Biochemist: The target is the Galdieria transcription factor Pcc1: MESESSTWPCYEEHWVPFASPDLALVALKSIQADPELRPNQVKRILSVQDNSLHVQLYAKDERALRMALQSLQQMIYVVQTAITWFSTDYWKTAA

The starting minibinder is: MSEEMKKRLETIFKVFKTFSRKRAERIIRVLITLLEVFPKEYSEEQIEFIYVGLKKLYELIRKKEEEENQ

This is the structural model for those sequences.
């Protein structure tokens, strides 16, 4: 929600596409299980919108925002890789 | 499990060997989450495939811990 922006003045949002809303939900659930490393410097809010993972990042300063975004991009890459290898869609196309 | 699935696991396992412990733990979490979100979409053979992947990832984590102790 927007109330977090007054405490955390730096903000970015991103939409990361997936093949379906359920796959975006897999990304959301798996990333949320990783606790925020710097919870007093960064607030991370994840949700599913259509086929996309909607990411909202609030940070106390630009350095914290950049580091949080970089960490999130690495987590998203791992999720996308695992989905590619282990989702049900993989077996349909690979056969 | 089919021979095609076994070959895919072998390819995937080569990539797993390059992972840090943290990345391996993250993959484990994604696999568990796939089963949670798609509880009825996986066949028994596909569940076996995921299970073998999980076992390999736990094995790699243990091996990395042993290497740190040497």
């Amino acid at each position: 929600m927007e109330s977090e922006s007054s405490t955390w003045p730096c903000y970015e949002e991103h939409w990361v596409p997936f093949a379906s809303p359920d796959l975006a939900l897999v990304a959301l659930k798996s990333i949320q299980a990783d606790p925020e490393l710097r919870p007093n410097q960064v607030k991370r809010i994840l949700s599913v919108q259509d086929n996309s993972l909607h990411v909202q990042l609030y940070a106390k300063d630009e350095r914290a925002l950049r580091m949080a975004l970089q960490s999130l991009q690495q987590m998203i890459y791992v999720v996308q890789t695992a989905i590619t290898w282990f989702s049900t869609d993989y077996w349909k196309t690979a056969a | 499990m089919s021979e095609e699935m076994k070959k895919r696991l072998e390819t995937i396992f080569k990539v797993f060997k390059t992972f840090s412990r943290k990345r391996a733990e993250r993959i484990i979490r994604v696999l568990i989450t796939l089963l949670e979100v798609f509880p009825k979409e996986y066949s028994e053979e596909q569940i076996e495939f995921i299970y073998v992947g999980l076992k390999k990832l736990y094995e790699l984590i243990r091996k990395k811990e042993e290497e740190e102790n040497q």

Structural biologist: All structures and binding effects here are computed, and none has been tested experimentally.

Biochemist: Take binder substitutions V to N at position 37 and E to Q at position 41. V37 rests on target D22 and V26, while E41 grazes target T88. Does this mutant bind better?

Structural biologist: No, predicted binding is worse. N37 hydrogen-bonds to target K29 instead, Q41 brushes target D22, and binder Y42 loses its hydrogen bond to the target's F86 backbone. The new bond apparently cannot cover the losses, so we keep the starting design.

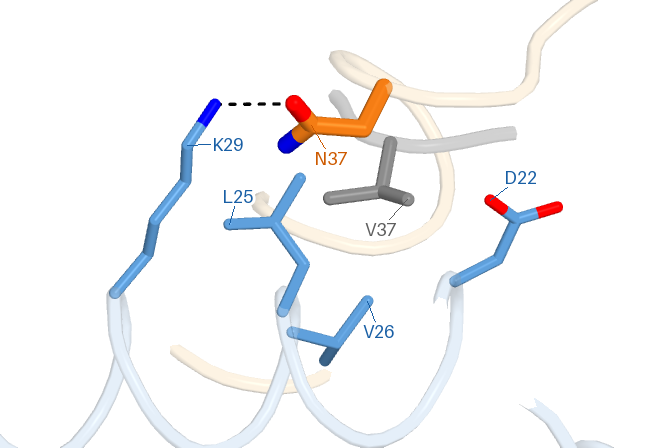
V to N at position 37 near target D22, V26 and K29, with old side chains gray, new ones orange and target residues blue. Each close-up shows one of several predicted models, with close polar atoms joined by dashes; the text counts only contacts that most of the models share.

Biochemist: Could R to V at position 23 with V to Y at position 30 weaken the interaction? R23 touches target V78, and V30 meets target V79 and A82.

Structural biologist: Yes, predicted binding falls sharply, and the binder cannot be placed reliably. Tyrosine may be too bulky there, though either substitution could be responsible.

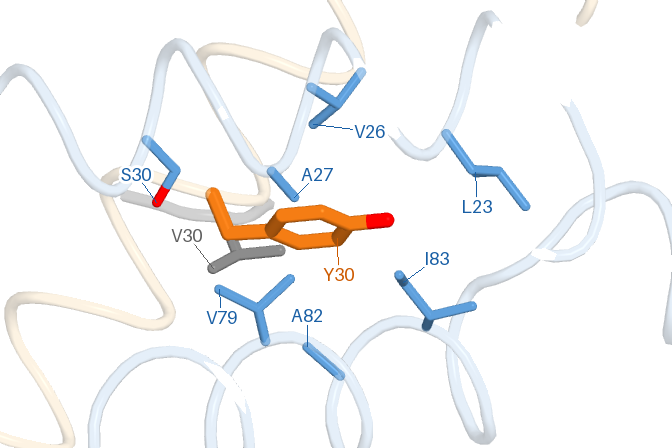
V to Y at position 30 near target V79 and A82.

Biochemist: Assume R to K at position 29, which lies against target S30 and A33, plus V to A at position 30, beside target V79 and A82. Is binding predicted to drop?

Structural biologist: Yes, steeply. K29 touches target A33 and forms a salt bridge with target D34, but A30 hardly reaches the target. Alanine probably leaves a hydrophobic space underfilled.

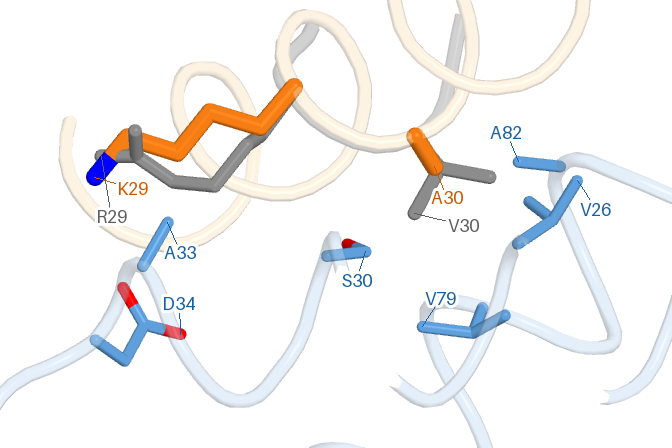
R to K at position 29 and V to A at position 30 near target D34, V79 and A82.

Biochemist: E4 skims target A94 and A95, while Y42 touches target T88 and hydrogen-bonds to the target's F86 backbone. True or false: E to F at position 4 with Y to P at position 42 favors binding.

Structural biologist: False; it is predicted to disfavor binding strongly, leaving no dependable arrangement. Proline cannot donate that hydrogen bond and constrains the loop, which may explain it.

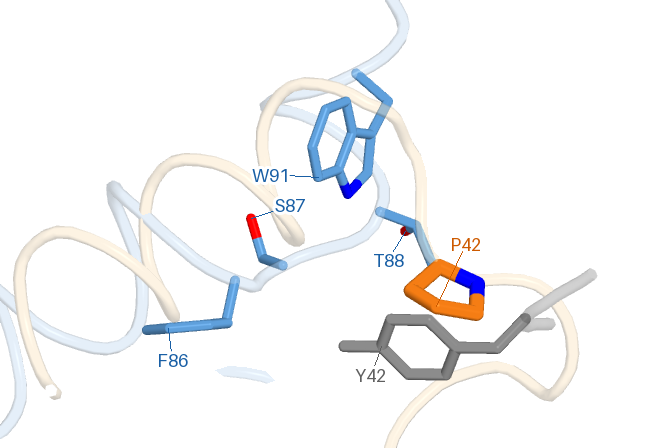
Y to P at position 42, overlaid on the earlier pose, near target F86 and T88.

Biochemist: R26 pairs with target D34 and lies on target M75 and V78; R29 touches target S30 and A33. Does R to I at both positions 26 and 29 improve binding?

Structural biologist: Yes, predicted binding goes up, making this the current lead. Both isoleucines keep the packing, and binder K22 takes over the salt bridge to target D34. Nonpolar side chains may suit this largely nonpolar patch.

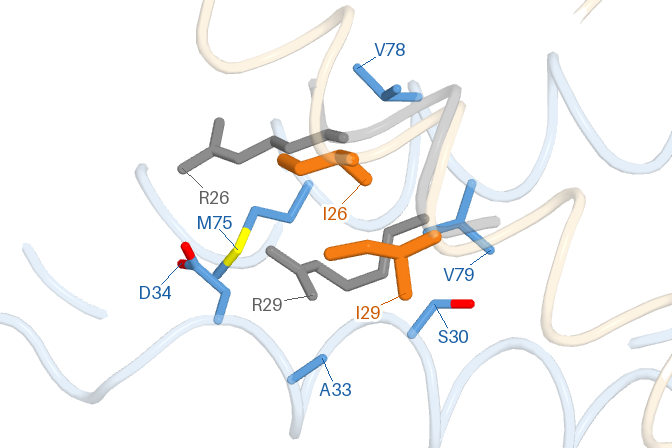
R to I at positions 26 and 29 near target S30, A33, M75 and V78.

Biochemist: Could R to F at position 8 and E to M at position 36 weaken it? In the current lead, R8 contacts target W85 and Y90, and E36 grazes target K29.

Structural biologist: Yes, it is expected to weaken. F8 keeps those neighbors and adds target W91 and A94, while M36 makes no lasting contact. Extra packing does not explain a decline; losing the charges might.

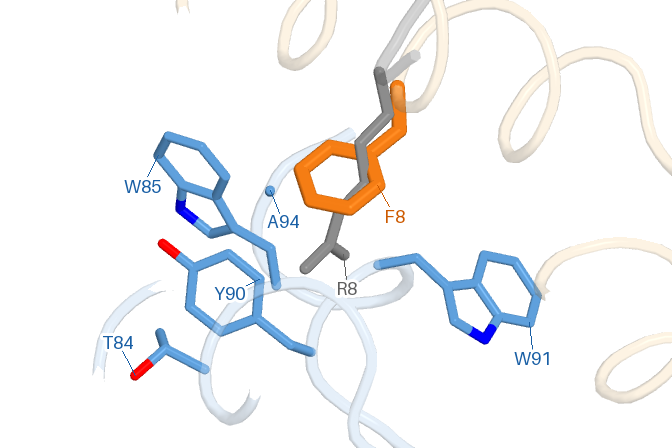
R to F at position 8 near target W85, Y90 and W91.

Biochemist: Suppose instead R to H at position 8, with L to W at position 31, which sits against target F86. Does predicted binding drop?

Structural biologist: Yes, considerably. H8 only brushes target Y90. W31 still meets target F86, and binder F19 reaches target W85, but binder F16 loses target F86. Histidine may be too short, or tryptophan may crowd its neighbors.

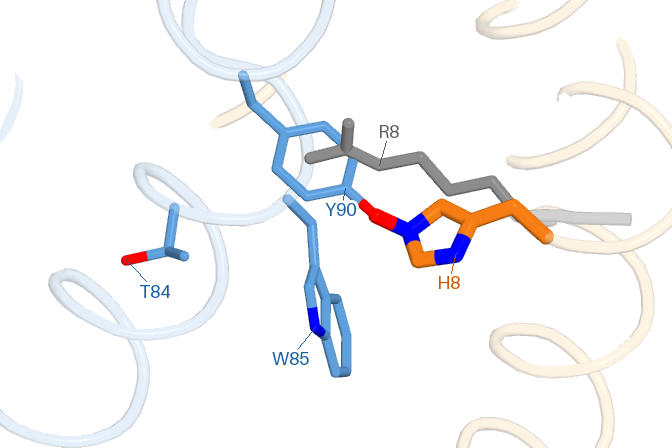
R to H at position 8 near target W85 and Y90.

Biochemist: V15 and E36 lightly touch target W85 and K29, respectively. True or false: V to P at position 15 with E to L at position 36 favors binding.

Structural biologist: False; modelled binding is much worse. Neither new residue holds a contact, and binder I12 and F16 both lose target F86. Proline probably distorts the first helix.

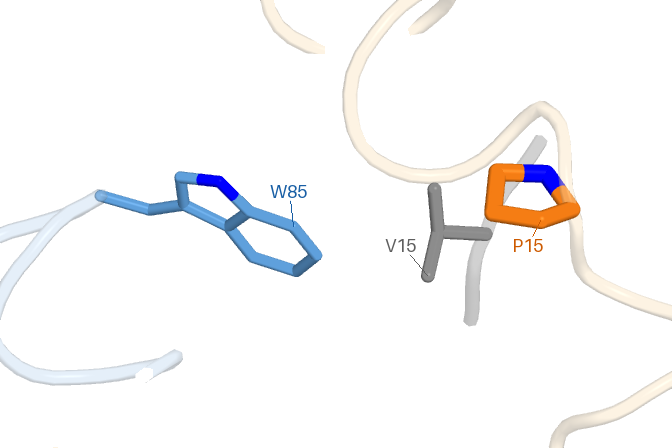
V to P at position 15 near target W85.

Biochemist: Does I to Y at position 29 with V to A at position 30 help? I29 covers target S30 and A33, and V30 meets target V79 and A82.

Structural biologist: No, predicted binding worsens. Y29 keeps the same partners, while A30 trades its packing for a backbone hydrogen bond with target S30. Both mutants carrying A30 decline, suggesting that valine's packing matters.

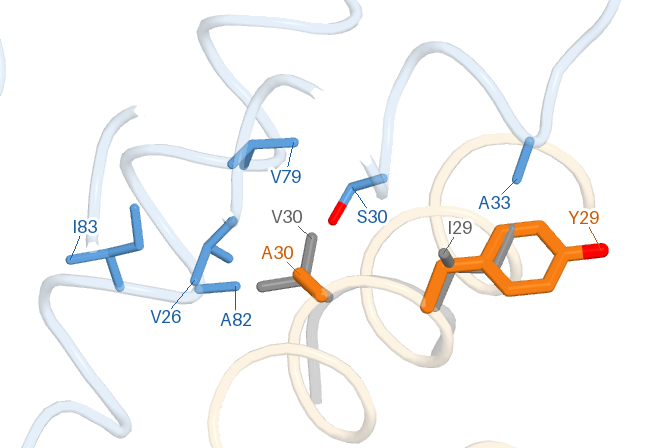
I to Y at position 29 and V to A at position 30 near target S30, A33, V79 and A82.

Biochemist: Could I to M at position 27 and E to Q at position 36 weaken the interaction? I27 contacts target V78 and A82, and E36 skims target K29.

Structural biologist: Unlikely; it is predicted to strengthen, and this becomes the current lead. M27 keeps both partners and adds target T81 and W85, while binder T33 hydrogen-bonds to target S30. Q36 has no stable partner, so methionine's flexible reach is a plausible explanation.

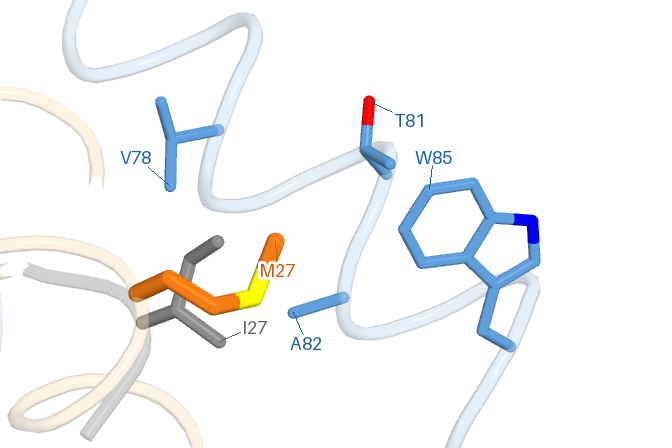
I to M at position 27 near target V78, T81, A82 and W85.

Biochemist: Assume R to Y at position 23 and Q to I at position 46. R23 now lies along target Y77 and V78, and Q46 has no persistent contact. Is binding predicted to drop?

Structural biologist: Yes, heavily, and no trustworthy complex emerges. A rigid ring may fit worse than flexible arginine, but there are no contacts to judge by.

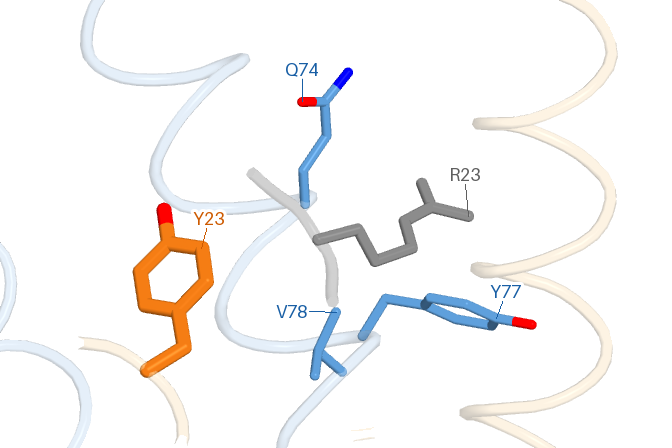
R to Y at position 23, overlaid on the earlier pose, near target Y77 and V78.

Biochemist: F13 makes no regular target contact, and I26 rests on target M75 and V78. True or false: F to M at position 13 with I to R at position 26 favors binding.

Structural biologist: False; predicted binding is about unchanged, so the current lead stays. M13 remains uninvolved. R26 keeps the packing, pairs with target D34 and hydrogen-bonds to target S71 and Q74. However, binder M27 loses target W85 and binder I29 loses target A33, perhaps offsetting the gains.

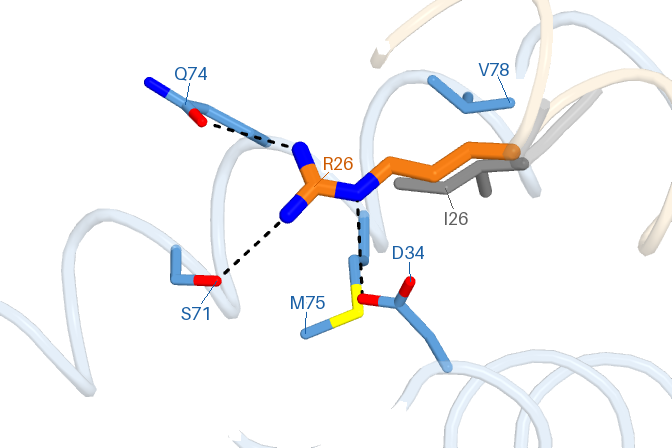
I to R at position 26 near target D34, S71 and Q74.

Biochemist: Do Q to V at position 46 and F to V at position 49 improve binding? Q46 lacks a steady partner, and F49 touches target F86.

Structural biologist: No, modelled binding stays about level, and neither is kept. Both valines reach target W91, and V49 retains target F86. Binder I12 and L34 lose target F86, so gains and losses may cancel.

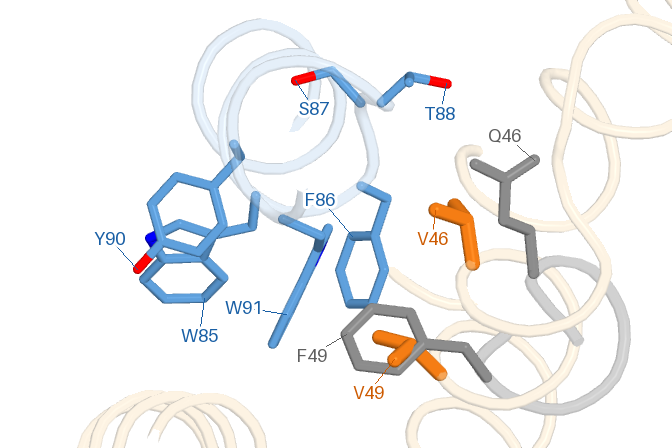
Q to V at position 46 and F to V at position 49 near target F86 and W91.

Biochemist: Could I to R at position 26 with Q to E at position 36 weaken things? I26 contacts target M75 and V78, while Q36 holds nothing consistently.

Structural biologist: Unlikely; binding is predicted to strengthen, giving a new current lead. R26 keeps that packing and engages target D34 and Q74, and E36 forms a salt bridge with target K29. Since R26 brought no gain alongside M13, the E36 bridge may make the difference.

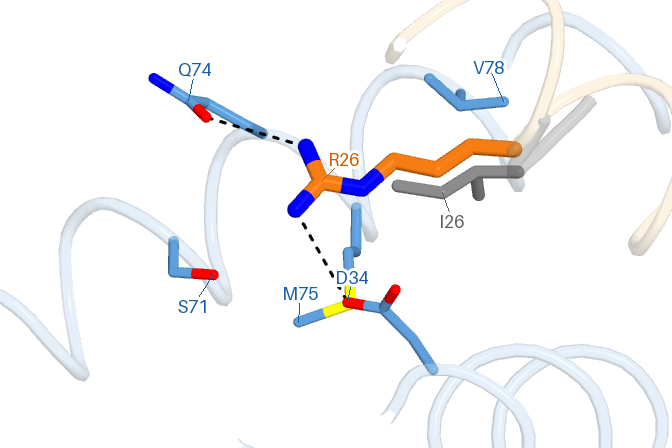
I to R at position 26 near target D34, Q74, M75 and V78.

Biochemist: Assume F to W at position 19, a loop site without lasting contacts, and I to V at position 50, which touches target F86. Is binding predicted to drop?

Structural biologist: No, it stays roughly level, and we keep the current lead. W19 settles against target T81 and W85, but the shorter V50 scarcely reaches target F86, possibly an even trade.

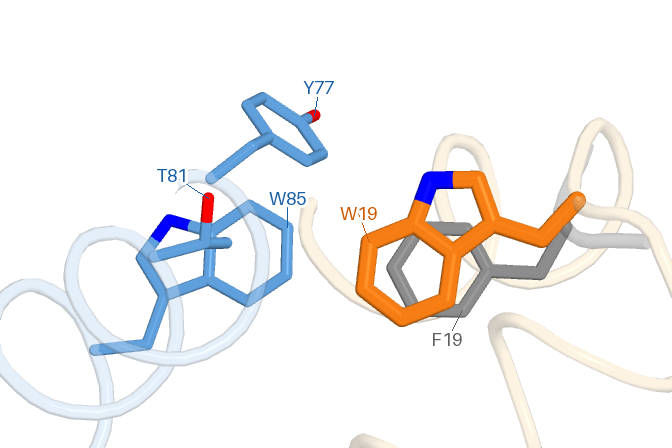
F to W at position 19 near target T81 and W85.

Biochemist: I12 contacts target W85 and F86, and R23 contacts target Y77 and V78. True or false: I to A at position 12 with R to Q at position 23 favors binding.

Structural biologist: False; predicted binding declines. A12 keeps only target W85, Q23 keeps only target V78, and binder K22 loses its salt bridge to target D34. The shorter side chains probably cover too little surface.

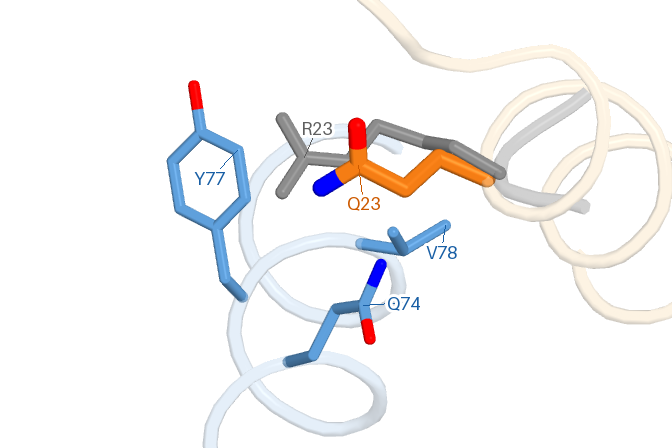
R to Q at position 23 near target Y77 and V78.

Biochemist: Which design comes out best?

Structural biologist: The current lead, with R26 and E36 restored: MSEEMKKRLETIFKVFKTFSRKRAERMIIVLITLLEVFPKEYSEEQIEFIYVGLKKLYELIRKKEEEENQ

It is predicted to bind far better than the start, yet differs only by I to M at position 27 and R to I at position 29.

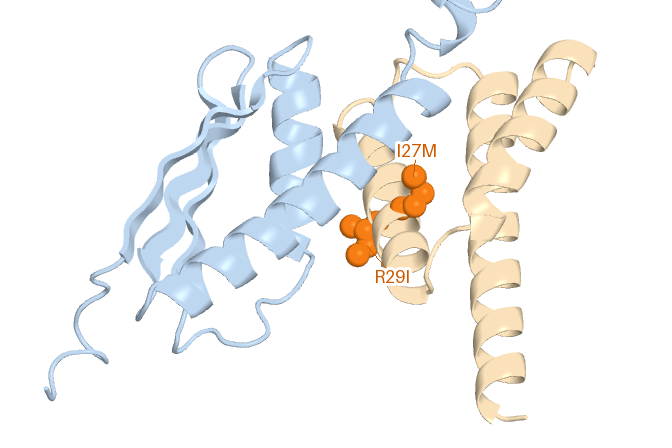
The final complex, target pale blue and binder pale orange, with side chains differing from the start as orange spheres.

Biochemist: So what does this target want?

Structural biologist: The predictions favor a hydrophobic center with charged edges. Binder I12, F16, L31, L34, F49 and I50 gather around target F86, with I12 and F16 also covering target W85. Along the second helix, flexible M27 spans target V78 to A82, nonpolar I29 meets target S30, medium-sized V30 fits against target V79 and A82, and V37 covers target V26.

At the edges, they favor positive binder K22 and R26 facing target D34, negative E36 facing target K29, long arginines at binder positions 8 and 23, and binder Y42 hydrogen-bonding to the target's F86 backbone.

They argue against proline at binder positions 15 and 42, alanine at 12 and 30, and large rings at 23, 30 and 31. Every substitution came paired with another, though, so these individual preferences remain inferences.